Scientist: The target is ribonuclease HII from Borrelia hermsii: MICGIDEVGRGCIFGPVLSAAVIFKGNPNFLNELDDSKKLKKAKREYLSSLILENSYYAFAEVSNETIDKINIHHASLLAMQIAYEKLDINCDLVLVDGKFIPKIKAKKIQAIIKGDSIINEIKAASIIAKVQRDKLMDEYNKIYPLYALNKNKGYPTKEHKEAIKKHGISNLHRRSFKFI

The starting minibinder is: QSELYKWLKEFVDEEGEELIDDLEADTEEGLKEVFDVLKDIALQELKEMGYIDEEEFDEVMDKIGKEFLKKQ

The predicted pose of the binder on its target:
């Protein structure tokens, strides 16, 4: 079994970094559609996400803004990947992780793949479902924290987001260690 | 071209298309917003790696920004 892992939300000033771990069940017939994942529009991304979830073993992990502030975003991203894999509770022959750095995962073989979300189907799938999941989380947080336009900016430091911070202050979910006011 | 330029150019190339989509940028003003967000993220990343010369960063990102906006 091959596991693909990716994270999303690393560059945001609000909320968690989120990771997904994916193992395909059998040989899904939609893998060719994943080759275009970087150019996917929202509707197509959501469609593929539902297919991936129906045809995969998967897990998500969030590492909070508070933990990001304590251990920095680099280590928080690696921790999110580790926890997502551990939640699967499946021993994989090979774990493929997007990027340059390997999280602390106990597997027979683990590799970091630079631009893996453009090359490896399991990583592409992880990227897609992580993105959809975190966008949904931002929509949910927008209802709780309506002052920051999270449904539009997805937690990124847009001008409108930074202006809302100046006007209303930060929330408890903002990353205090990031240098955006 | 410096090592900083190479790193920042690769960062913008890799992250820019996804962020254009995330922020639904379809105007020149929207693309400028995307680039400003990319600058903020890149600066945060560089500071976490302990590598920072903000004057050099600004100069390099001004050059990359012109290229980014031309490509659309």
């Amino acid at each position: 079994m091959i596991c693909g892992i990716d994270e999303v939300g690393r560059g945001c000033i609000f909320g968690p970094v989120l990771s997904a771990a994916v193992i395909f069940k059998g040989n899904p017939n939609f893998l060719n559609e994943l080759d275009d994942s970087k150019k996917l529009k929202k509707a197509k991304r959501e469609y593929l996400s539902s297919l991936i979830l129906e045809n995969s073993y998967y897990a998500f992990a969030e590492v909070s803004n508070e933990t990001i502030d304590k251990i920095n975003i680099h280590h928080a991203s690696l921790l999110a990947m580790q926890i997502a894999y551990e939640k699967l509770d499946i021993n994989c022959d090979l774990v493929l992780v997007d990027g340059k750095f390997i999280p602390k995962i106990k597997a027979k073989k683990i590799q970091a793949i630079i631009k893996g979300d453009s090359i490896i189907n399991e990583i592409k799938a992880a990227s897609i479902i992580a993105k959809v999941q975190r966008d949904k989380l931002m929509d949910e947080y927008n209802k709780i924290y309506p002052l920051y336009a999270l449904n539009k900016n997805k937690g990124y430091p847009t001008k409108e987001h930074k202006e809302a911070i100046k006007k209303h202050g930060i929330s408890n979910l903002h990353r205090r260690s990031f240098k955006f006011i | 071209q410096s090592e900083l330029y190479k790193w920042l150019k690769e960062f913008v190339d890799e992250e820019g298309e996804e962020l254009i989509d995330d922020l639904e940028a379809d105007t020149e003003e929207g693309l400028k917003e995307v680039f400003d967000v990319l600058k903020d993220i890149a600066l945060q990343e560089l500071k976490e790696m302990g590598y920072i010369d903000e004057e050099e960063f600004d100069e390099v990102m001004d050059k990359i920004g012109k290229e980014f906006l031309k490509k659309q």

Every structure and outcome here is computed, and none is measured.

Gain, loss or no change from E14->D and L19->Y in the binder?

Colleague: A predicted loss, so the starting design remains the parent sequence. The shorter D14 gives up a salt bridge to target K115 and only grazes it. Y19 rests against target Y156, as leucine does. New polar contacts elsewhere apparently don't compensate.

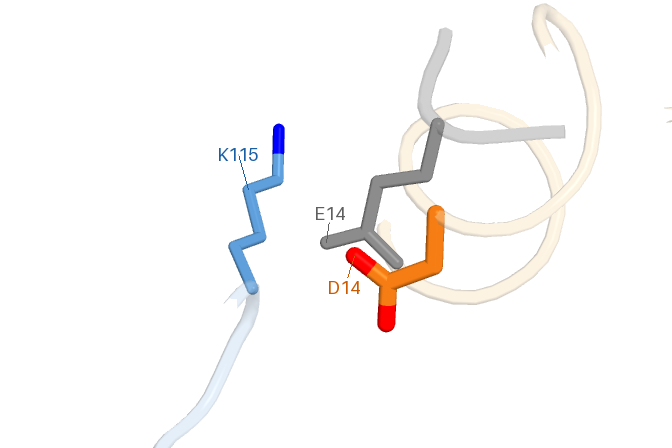
E14->D beside target K115, with the old side chain gray, the new one orange and target residues blue. Throughout, dashed lines are the polar contacts of just the one model drawn; a bond that most other predictions lack is treated as absent in the text.

Scientist: If we make D21->L, E45->K and E48->D, do we lose affinity?

Colleague: Yes, predicted affinity falls. L21 trades a salt bridge with target R45 for contact with target K39. Binder position 45 turns from pairing with target R10 to facing it with a positive charge, and D48 loses a faint contact. Poorer charge matching is a likely cause.

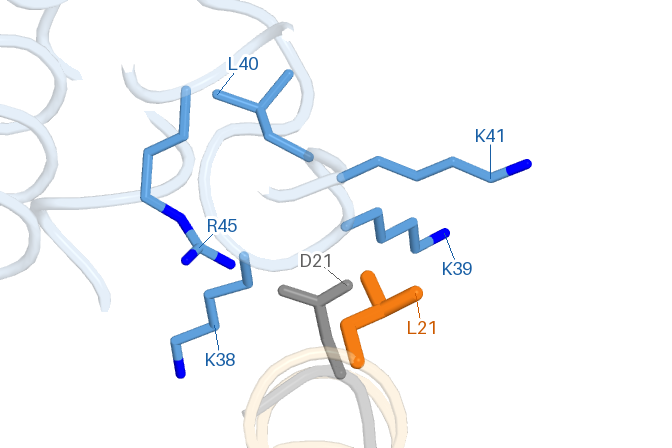
D21->L near target K38, K39, L40, K41 and R45.

Scientist: L19->Y with I41->S would impair recognition of the target. True?

Colleague: Not true; predicted recognition stays about steady, and the parent sequence stands. Y19 still meets target Y156. I41 lies against target G11 and Y156, whereas S41 hydrogen-bonds to the G11 backbone. Binder D22 and L23 pick up contacts with Y156, perhaps making up for the smaller side chain.

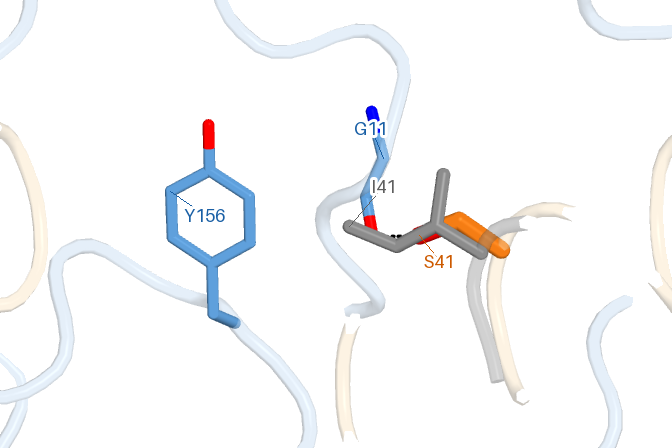
I41->S beside target G11 and Y156.

Scientist: Gain, loss or no change from E45->Y and E48->D?

Colleague: A loss, as modelled. Y45 replaces the salt bridge to target R10 with a hydrogen bond and reaches target I73. D48 loses its light touch on target N72, I73 and H74, and binder E14 leaves target K115. Either change could be responsible.

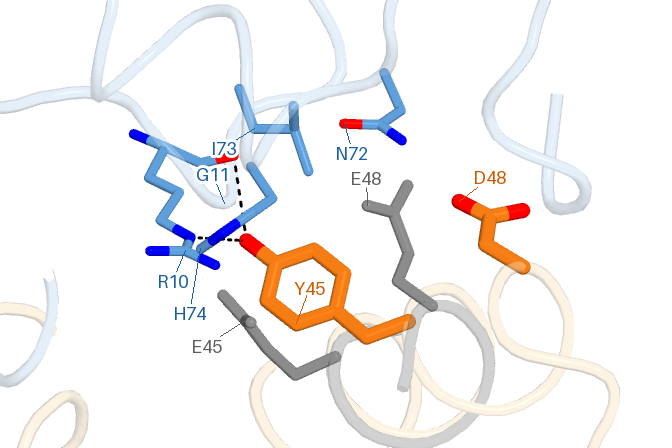
E45->Y and E48->D among target R10, G11, N72, I73 and H74.

Scientist: If we make E45->L and K47->P, do we lose affinity?

Colleague: No, predicted affinity is roughly kept, though neither change is adopted. L45 only brushes target R10 and I73, and P47 drops a marginal contact with target K179. The salt bridge to R10 thus seems dispensable. Proline often disrupts helices, but the pair shows no net cost.

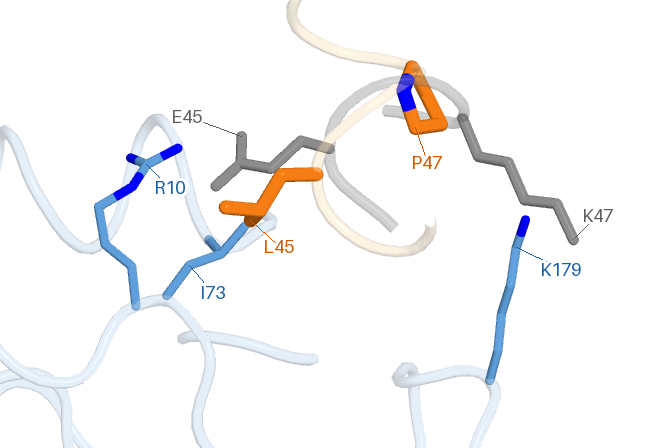
E45->L and K47->P with target R10, I73 and K179.

Scientist: L19->R with D40->A would impair recognition. True?

Colleague: Not true; modelled recognition is about level, so the parent sequence stays. R19 keeps contact with target Y156 and adds a hydrogen bond to it. A40 gives up a salt bridge to target K162 and contact with target F180, settling against target P157. These effects may cancel.

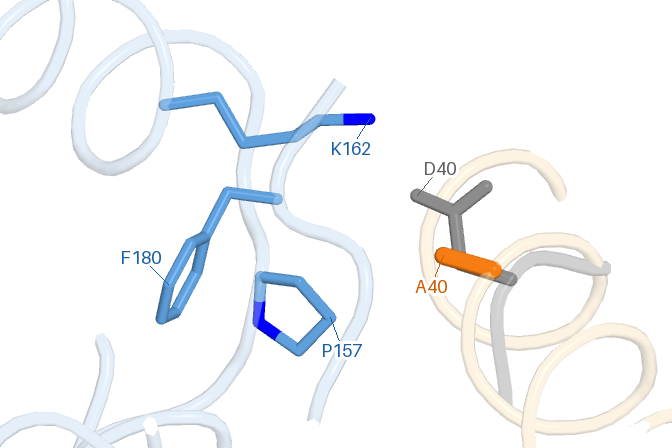
D40->A near target P157, K162 and F180.

Scientist: Gain, loss or no change from D22->G and L23->Y?

Colleague: A large predicted loss. In the parent sequence, D22 forms a salt bridge with target K131, and L23 nestles against target N153 and T158. The variant can't be placed reliably, so its contacts are unknown. Glycine may loosen the first helix, or tyrosine may be too bulky.

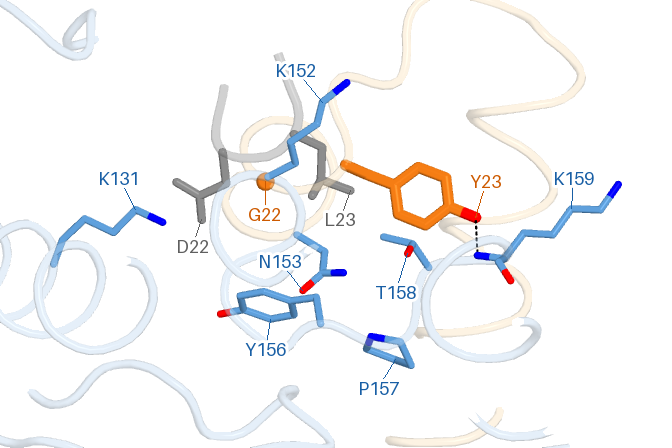
D22->G and L23->Y with target residues including K131, N153, Y156 and T158.

Scientist: If we make E33->N and E45->K, do we lose affinity?

Colleague: Yes, computed affinity falls sharply. N33 keeps the hydrogen bond to the backbone of target K159 but no longer lies against target T158. K45 again puts a positive charge beside target R10. Repulsion and lost packing may both contribute.

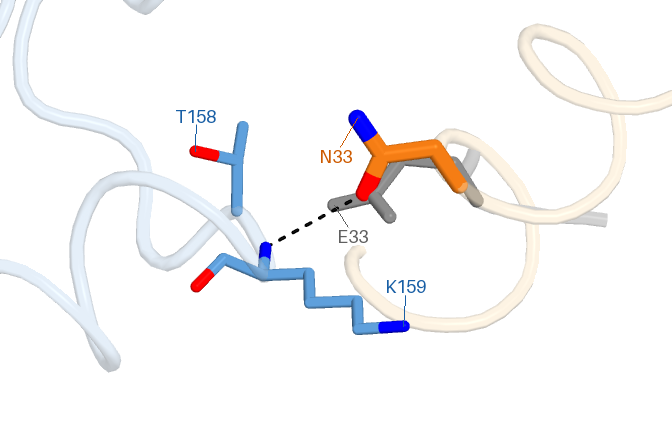
E33->N beside target T158 and K159.

Scientist: D21->Q, E45->F and I64->L together would impair recognition. True?

Colleague: Not true; recognition is predicted to improve, and this variant becomes the parent sequence. Q21 exchanges the salt bridge to target R45 for contact with target K39. F45 also gives up a salt bridge, but lies against target R10, G11 and I73, a patch that may suit a broad nonpolar ring. Position 64, in the binder's third helix, makes no lasting target contact before or after. No single change can take the credit.

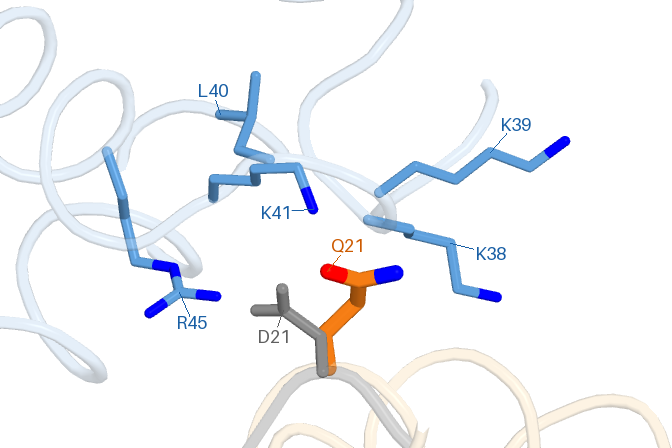
D21->Q near target K38, K39, L40, K41 and R45.

Scientist: Gain, loss or no change from E17->L and E48->Y on that parent sequence?

Colleague: A computed loss. L17 still touches target K39 but cannot keep the salt bridge. Where E48 only skims the surface, Y48 presses against target I73 and F178 and hydrogen-bonds to target S177. Removing acidic side chains near a lysine-rich surface may outweigh those additions.

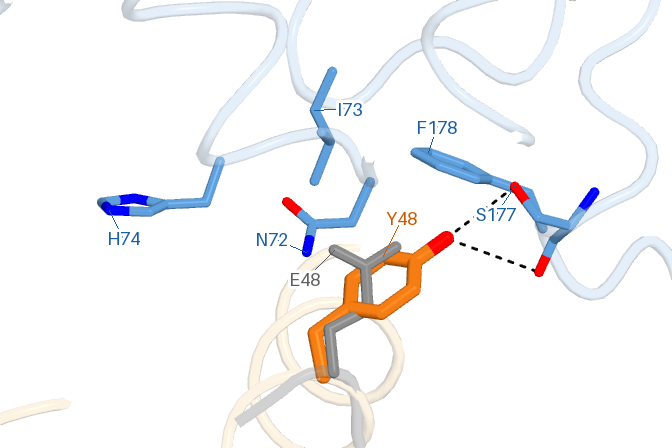
E48->Y among target N72, I73, H74, S177 and F178.

Scientist: If we make L19->V and K47->L, do we lose affinity?

Colleague: No, we are predicted to gain it, and both changes join the parent sequence. V19 preserves the contact with target Y156. K47 holds a like charge near target K179, whereas L47 rests against that lysine, joined by binder L43. Replacing repulsion with packing is a plausible reason, though valine may contribute. Binder Q21 also shifts from target K39 to K131, and binder L23 reaches target Y156.

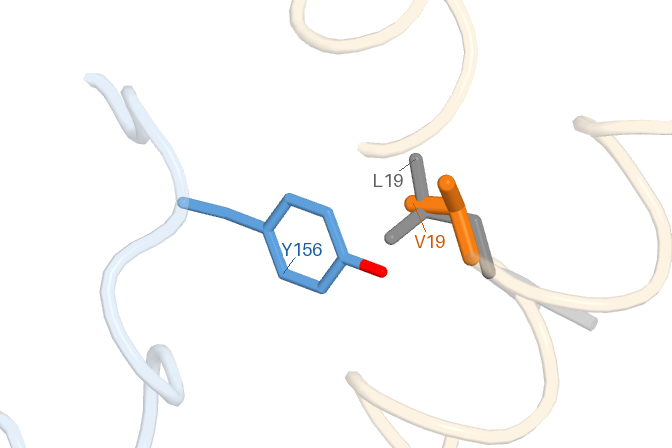
L19->V beside target Y156.

Scientist: E18->Q, D22->L and L43->M would impair recognition. True?

Colleague: True, recognition is expected to suffer. Binder E18 and D22 both form salt bridges with target K131, while Q18 and L22 merely touch it. L22 also loses the hydrogen bond to target Y156, and M43 comes away from target K179. Lost charge pairing probably matters more than relieving the repulsion between D22 and target D135.

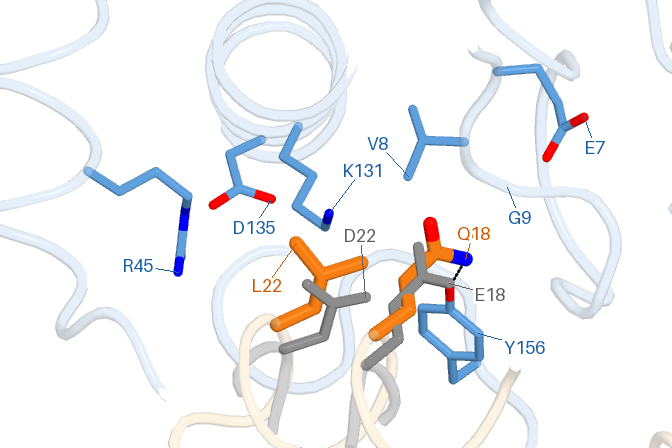
E18->Q and D22->L with target residues including R45, K131, D135 and Y156.

Scientist: Gain, loss or no change from E10->D and E48->Y?

Colleague: A predicted loss. D10 loses the salt bridge to target K100, presumably for lack of reach. In this parent sequence, E48 touches target N72 and hydrogen-bonds to the backbone of target I73. Y48 bonds to N72 instead and leans on target H74. The effects of these changes can't be separated.

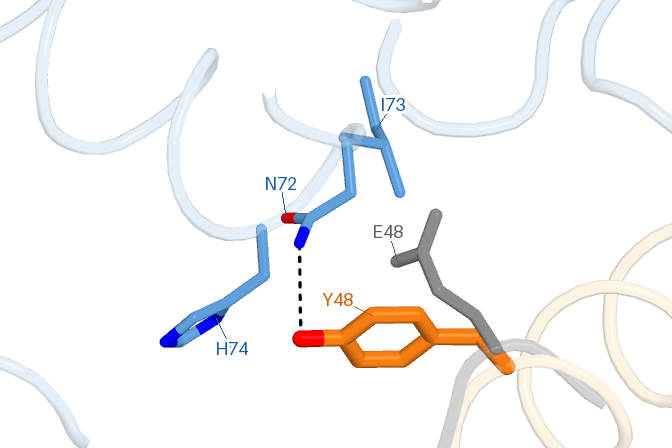
E48->Y beside target N72, I73 and H74.

Scientist: If we make E18->Q and D40->V, do we lose affinity?

Colleague: Yes, modelled affinity falls. Their salt bridges to target K131 and K162 give way to simple contacts, Q18 with target K38 and V40 with target P157. Binder E17 also ends up near the like-charged target D36. Since alanine at 40 is tolerated alongside R19, E18 may matter more, but that is an inference.

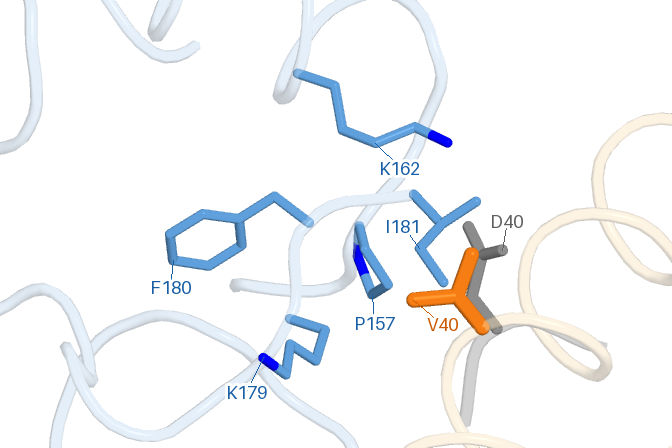
D40->V near target P157, K162, K179, F180 and I181.

Scientist: E14->D, Q21->T and E33->Y would impair recognition. True?

Colleague: True, predicted recognition is severely impaired, and the binder sits differently on the target. Q21 hydrogen-bonds to the backbone of target L40 and touches target R45 and K131, but T21 holds no stable contact. Binder position 14 moves from target K115 to a salt bridge with R45, and Y33 leaves target T158 and K159 for a hydrogen bond to target K162. With the whole pose altered, the contacts don't single out a cause.

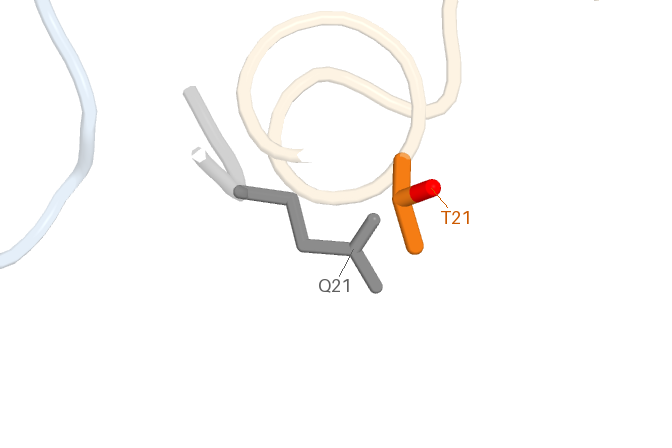
Q21->T with the old binder laid onto the new pose and no target residue close enough to draw.

Scientist: Which design comes out best overall?

Colleague: The one carrying L19->V, D21->Q, E45->F, K47->L and I64->L. It is predicted to be far better than the start, with a confidently modelled interface: QSELYKWLKEFVDEEGEEVIQDLEADTEEGLKEVFDVLKDIALQFLLEMGYIDEEEFDEVMDKLGKEFLKKQ

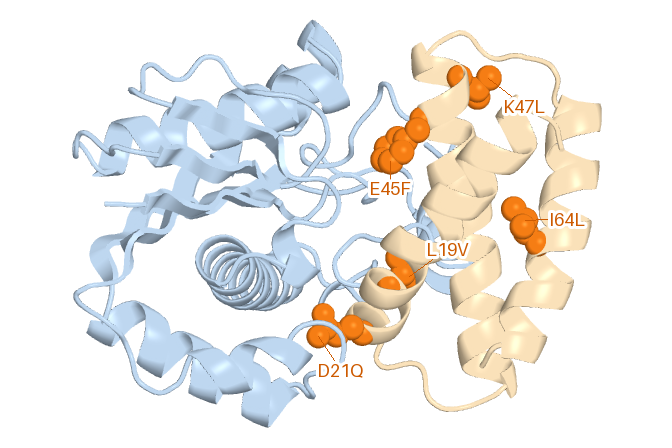
The final complex, with the target pale blue, the binder pale orange and side chains that differ from the start as orange spheres.

Scientist: So what does this target want from a binder?

Colleague: The predictions favor acids facing several of its lysines. On the binder's first helix, E10 reaches target K100, E14 lies against target K115, and E18 and D22 pair with target K131. Q21 offers an amide to the target's backbone.

They also favor nonpolar side chains around target Y156 to T158, supplied by binder V19, L23, V37 and I41, although 19 and 41 show some tolerance. On the second helix, they favor phenylalanine at 45 against target R10 and I73, leucines at 43 and 47 along target K179, and glutamates at 33 and 48 for backbone hydrogen bonds. Binder D40 pairs with target K162 but seems less essential.

They disfavor lysine facing target R10, removing the acids around target K131, glycine at binder position 22 with tyrosine at 23, and shortening binder E10 or E14. Every variant replacing binder E33 or E48 also fares worse, even when it adds contacts. Because the changes come in groups, each single-position preference remains an inference.